Designing an antibody Fv against a GAF domain-containing protein

Target sequence: MGIYDVDFERGLVVNIAWSGYSAPSQPAFPMTQGLTARAIAGVRTVNAGNVADDSGYMTTFDSTRAEIIVPVLAHGHGDLVIGTLDVESEHLNAFDADAQALLEECARVLEAFWAESRLR

Starting Fv, with each chain numbered sequentially: VH: EVQLAESGGGLVQPGGSLRLSCAASGFDLRYYQMHWVRQVTGNGLEWVSTITSPGMAFYSDSVKGRFTVSRENAKNALFLQINGLRAGDTAVYYCARADVKLEQGFALWGRGTLVTVSS VL: DIQMTQSPSSLSASLGDRVTITCRASQTIDNYLNWYQQKPGKAPKLLIYGASKLQIGVPSRFSGSGSGTDFTLTISSLQPEDFATYYCQQTDDVASITFGQGTRLEIK

All structures and binding effects described here come from computer prediction, not experiment.

1. Problem: The starting design is the current lead. Its heavy-chain Tyr31 (CDR-H1) rests against target His77 and Leu80, with a backbone hydrogen bond to Asp79, while Asp99 (CDR-H3) lies near that like-charged residue. Is heavy-chain Tyr31Trp + Asp99Tyr predicted to be beneficial, detrimental or neutral? Solution: Detrimental. The complex cannot be modelled reliably, so contacts offer no explanation. Larger rings may crowd this target loop.

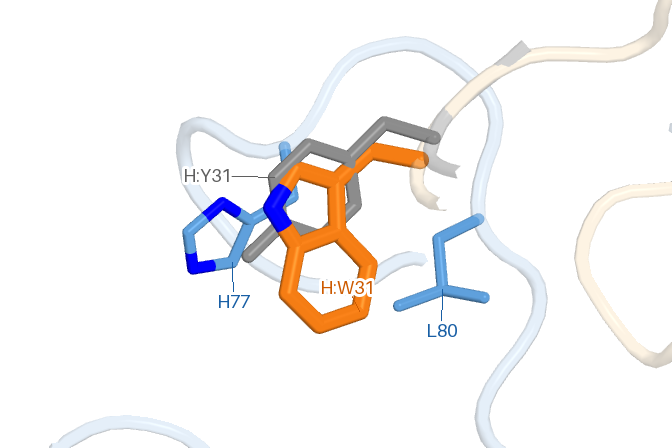
Heavy-chain Tyr31Trp beside target His77 and Leu80, with the old side chain gray, the new one orange and target residues blue. Dashes in these pictures mark polar contacts in a single prediction; some don't hold up in repeat predictions, and the text doesn't count them.

2. Problem: Heavy-chain Met56 (CDR-H2) touches target Met31, Thr32, Ile40 and Ala41, and Asp99 neighbors target Asp79. Is heavy-chain Met56Phe + Asp99Glu predicted to improve on the current lead? Solution: No, it is a step backward, with no dependable binding geometry. Glutamate retains the negative charge, and a rigid ring may fit less well than flexible methionine.

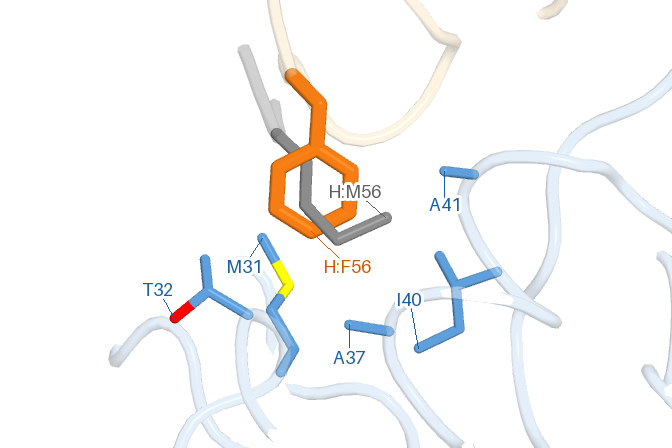
Heavy-chain Met56Phe near target Met31, Thr32, Ala37, Ile40 and Ala41.

3. Problem: Heavy-chain Tyr31 meets the target's His77 loop, and Thr52 (CDR-H2) touches target Ala41. What happens to predicted binding with heavy-chain Tyr31Trp + Thr52Lys? Solution: It likely goes down. The antibody's placement is uncertain, though a long, charged lysine plausibly suits nonpolar Ala41 poorly.

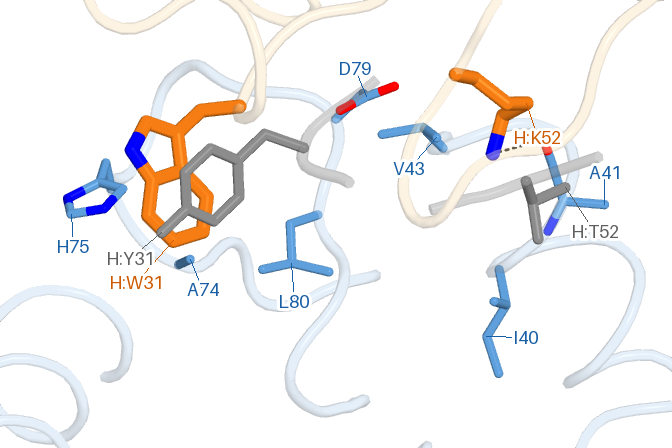
Heavy-chain Tyr31Trp + Thr52Lys near target Ile40, Ala41, Asp79 and Leu80.

4. Problem: Heavy-chain Tyr31 covers target His77 and Leu80, while Pro54 (CDR-H2) contacts target Phe8, Met31 and Ile40. Is heavy-chain Tyr31Asn + Pro54Asp predicted to be better, worse or tied? Solution: Worse. No trustworthy arrangement emerges, but burying aspartate in that hydrophobic patch would probably be costly.

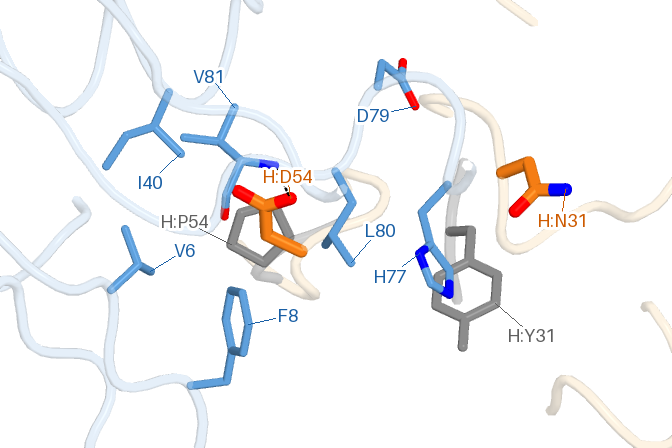
Heavy-chain Tyr31Asn + Pro54Asp near target Phe8, Ile40, His77 and Leu80.

5. Problem: Light-chain Tyr32 (CDR-L1) leans on target Arg44, and Val94 (CDR-L3) on target Ala41 and Gly42. After light-chain Tyr32Glu + Val94Ala, is predicted binding tighter or weaker? Solution: Weaker, it seems, and the interface is unresolved. Glutamate could pair with arginine, but both mutations give up packing surface.

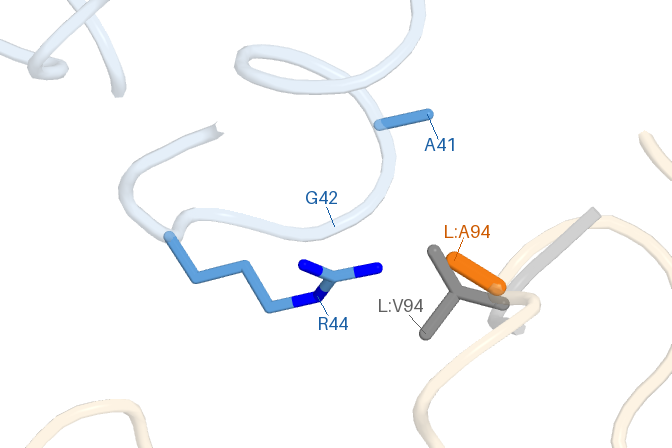
Light-chain Val94Ala near target Ala41, Gly42 and Arg44.

6. Problem: Heavy-chain Gln33 (CDR-H1) hydrogen-bonds to the backbone of target Ala41, and Pro54 occupies the hydrophobic patch. Which label fits the prediction for heavy-chain Gln33Ser + Pro54Thr: beneficial, detrimental or neutral? Solution: Beneficial, and this variant becomes the current lead. Ser33 makes no lasting contact, Thr54 keeps proline's three partners, and heavy-chain Gln104 gains a hydrogen bond to the backbone of target Gly42. The smaller serine may let CDR-H3 settle closer.

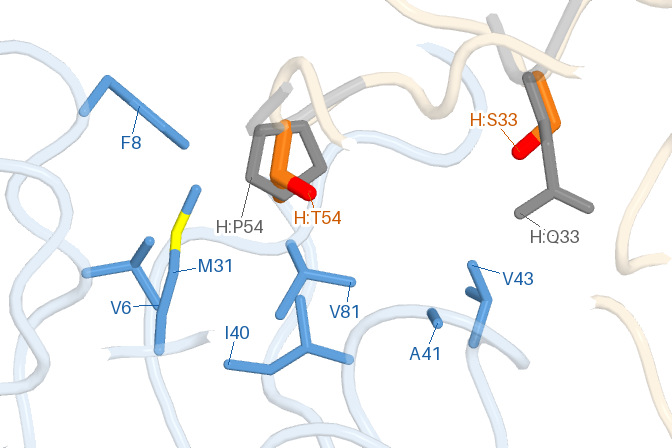
Heavy-chain Gln33Ser + Pro54Thr near target Phe8, Met31, Ile40 and Ala41.

7. Problem: In CDR-H3, heavy-chain Glu103 has no persistent target contact, while Gln104 bonds to target Gly42. Is heavy-chain Glu103Gly + Gln104Met a predicted improvement? Solution: Yes, and both mutations are carried forward. Met104 only grazes target Ala41, Gly42 and Val43. Hydrogen bonds also disappear between heavy-chain Ser53 and target Asp79, and between light-chain Thr91 and target Arg44. These contacts do not explain the gain, which might reflect loop flexibility or the removed charge.

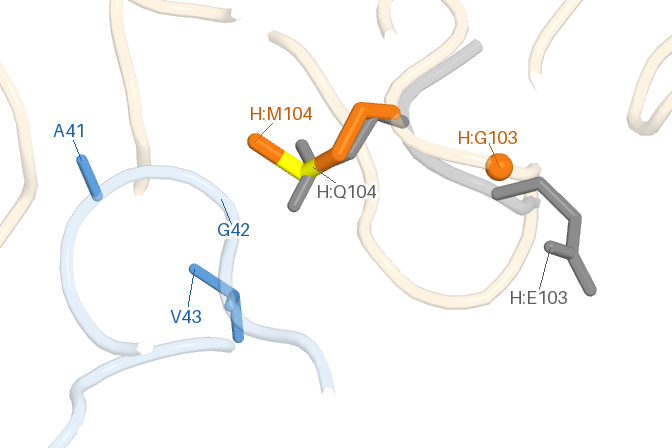
Heavy-chain Glu103Gly + Gln104Met near target Ala41, Gly42 and Val43.

8. Problem: Heavy-chain Thr52 touches target Ala41, and Thr54 touches target Phe8, Met31 and Ile40. How is binding expected to respond to heavy-chain Thr52Ala + Thr54Ser? Solution: It likely drops. Ala52 still reaches Ala41, but Ser54 retains only Met31, suggesting that threonine's methyl group helps fill the patch.

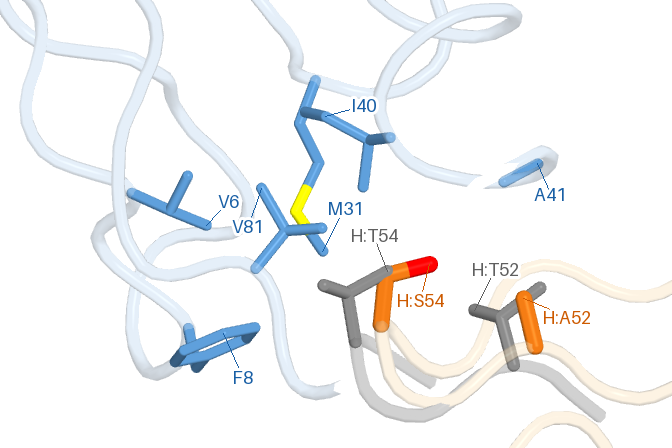
Heavy-chain Thr52Ala + Thr54Ser near target Phe8, Met31, Ile40 and Ala41.

9. Problem: Heavy-chain Met56 now contacts target Thr32, Ile40 and Ala41. Light-chain Asp92 (CDR-L3) holds target Arg44 through a salt bridge and a backbone hydrogen bond. Is the prediction for heavy-chain Met56Leu + light-chain Asp92Glu better, worse or a tie? Solution: Worse. Leu56 touches only target Met31 and Thr32. Glu92 keeps the backbone bond without the salt bridge, while light-chain Thr91 regains its bond to Arg44. Branched leucine may be unable to reach the helix carrying Ile40 and Ala41.

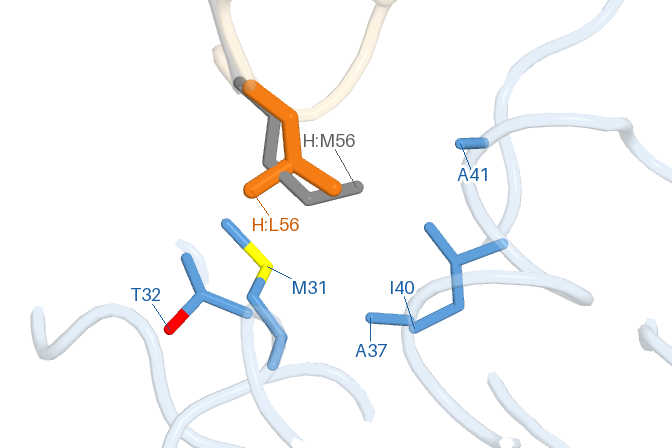
Heavy-chain Met56Leu near target Met31, Thr32, Ile40 and Ala41.

10. Problem: Heavy-chain Gly55 (CDR-H2) has no regular target partner. Val100 (CDR-H3) touches target Val43 and Asp79, bonding to the latter through its backbone. Is heavy-chain Gly55Leu + Val100Ala modelled to bind more or less tightly? Solution: More tightly, it seems, making this the current lead. Leu55 reaches target Phe8, and Ala100 preserves valine's contacts. Heavy-chain Met56 adds target Ala37, and light-chain Tyr32 hydrogen-bonds to target Arg44. Extra hydrophobic coverage plausibly helps, though neither mutation is tested alone.

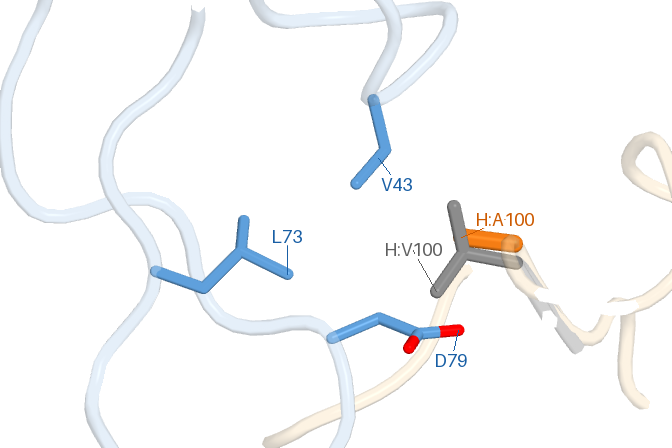
Heavy-chain Val100Ala near target Val43, Leu73 and Asp79.

11. Problem: Heavy-chain Tyr31 lies against target His77 and Leu80, with backbone bonds to Asp79 and Leu80, and Thr54 fills the hydrophobic patch. Should heavy-chain Tyr31Lys + Thr54Pro be beneficial, detrimental or neutral in the model? Solution: Detrimental. Lys31 keeps the backbone bonds and adds a hydrogen bond to His77, but stops packing against Leu80. Pro54 matches threonine's contacts, while heavy-chain Met56 loses target Ala37. Reduced nonpolar packing may outweigh the new bond.

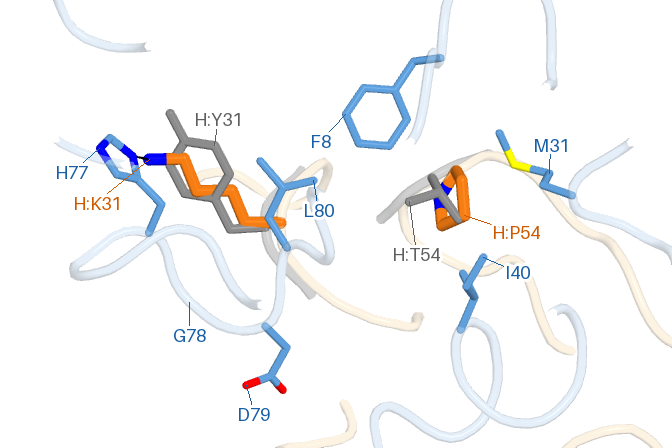
Heavy-chain Tyr31Lys + Thr54Pro near target Phe8, Met31, Ile40, His77 and Leu80.

12. Problem: Heavy-chain Ala107 (CDR-H3) makes no sustained target contact, and light-chain Asp92 pairs with target Arg44. Is heavy-chain Ala107Pro + light-chain Asp92Tyr predicted to beat the current lead? Solution: No, they are roughly equal, and neither mutation is kept. Pro107 gains no contact. Tyr92 retains the backbone bond to Arg44, but the salt bridge goes, as does light-chain Tyr32's hydrogen bond. Those interactions may be dispensable, unless proline compensates.

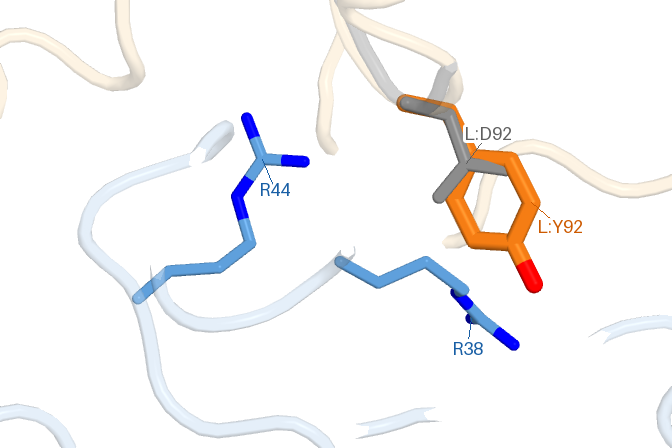
Light-chain Asp92Tyr near target Arg38 and Arg44.

13. Problem: Heavy-chain Thr54 meets target Phe8, Met31 and Ile40, and light-chain Asp92 engages target Arg44. Where does predicted binding go with heavy-chain Thr54Met + light-chain Asp92Glu? Solution: Likely down. Met54 adds target Val6, while Glu92 keeps only the backbone bond. Since variant 12 tolerates losing the salt bridge, the contacts give no clear explanation. Methionine may overfill the patch, or glutamate may fit poorly.

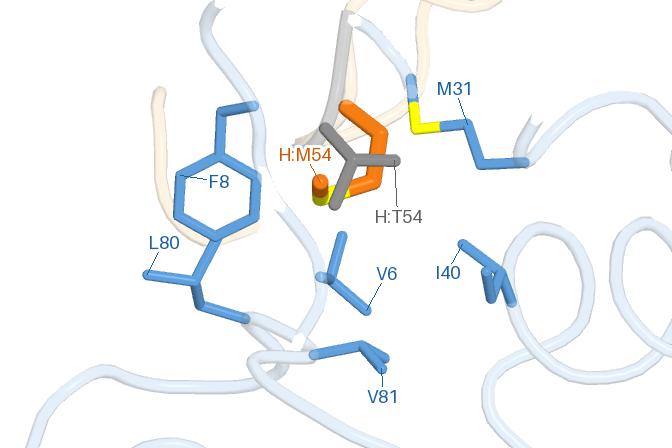
Heavy-chain Thr54Met near target Val6, Phe8, Met31 and Ile40.

14. Problem: Heavy-chain Thr52 touches target Ala41, and Ala100 sits against target Val43 and Asp79. Is heavy-chain Thr52Ala + Ala100His predicted to be better, worse or tied? Solution: Far worse. His100 adds contact with target Leu73 and another hydrogen bond to Asp79, but Ala52 loses Ala41 and heavy-chain Met56 loses target Ala37. The bulky ring may push CDR-H2 off the target helix.

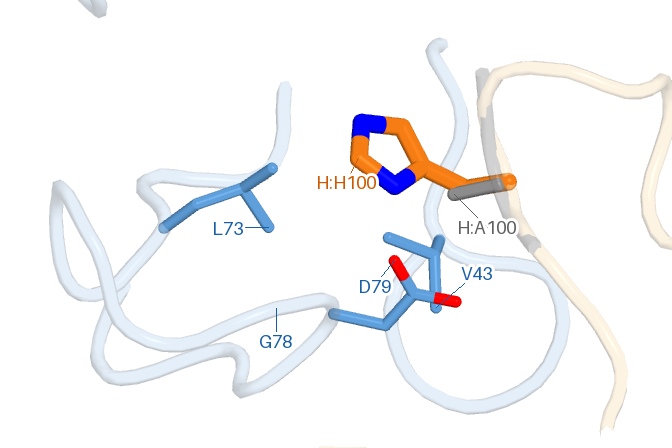
Heavy-chain Ala100His near target Val43, Leu73 and Asp79.

The best design is variant 10, carrying heavy-chain Gln33Ser + Pro54Thr + Gly55Leu + Val100Ala + Glu103Gly + Gln104Met. It is predicted to bind far better than the start, with moderate confidence in its interface.

Final sequence: VH: EVQLAESGGGLVQPGGSLRLSCAASGFDLRYYSMHWVRQVTGNGLEWVSTITSTLMAFYSDSVKGRFTVSRENAKNALFLQINGLRAGDTAVYYCARADAKLGMGFALWGRGTLVTVSS VL: DIQMTQSPSSLSASLGDRVTITCRASQTIDNYLNWYQQKPGKAPKLLIYGASKLQIGVPSRFSGSGSGTDFTLTISSLQPEDFATYYCQQTDDVASITFGQGTRLEIK

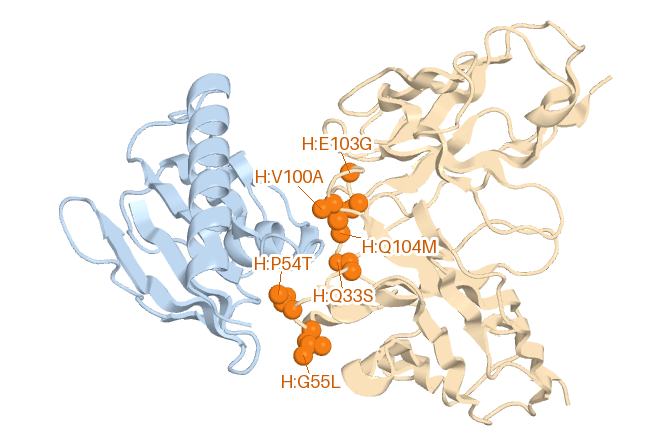
The final complex, with the target pale blue, the antibody pale orange and side chains that differ from the start as orange spheres.

The predictions favor uncharged, closely fitting side chains over target Phe8, Met31 and the helix bearing Ala37, Ile40 and Ala41. On the heavy chain, that means threonine at 52 and 54, leucine at 55, flexible methionine at 56 and the original Phe58. They also favor aromatic heavy-chain Tyr31 against target His77 and Leu80, small Ala100 beside target Val43 and Asp79, and Met104 over target Gly42 and Val43. Light-chain Tyr32 and Asp92 hold target Arg44, although the salt bridge appears negotiable, and Val94 covers target Ala41 and Gly42.

Because every variant pairs two mutations, individual effects remain inferences. With that caution, the predictions argue against charge at heavy-chain 52 or 54, shrinking those threonines, bulk at 100, replacing Tyr31 or Met56, and glutamate at light-chain 32 or 92.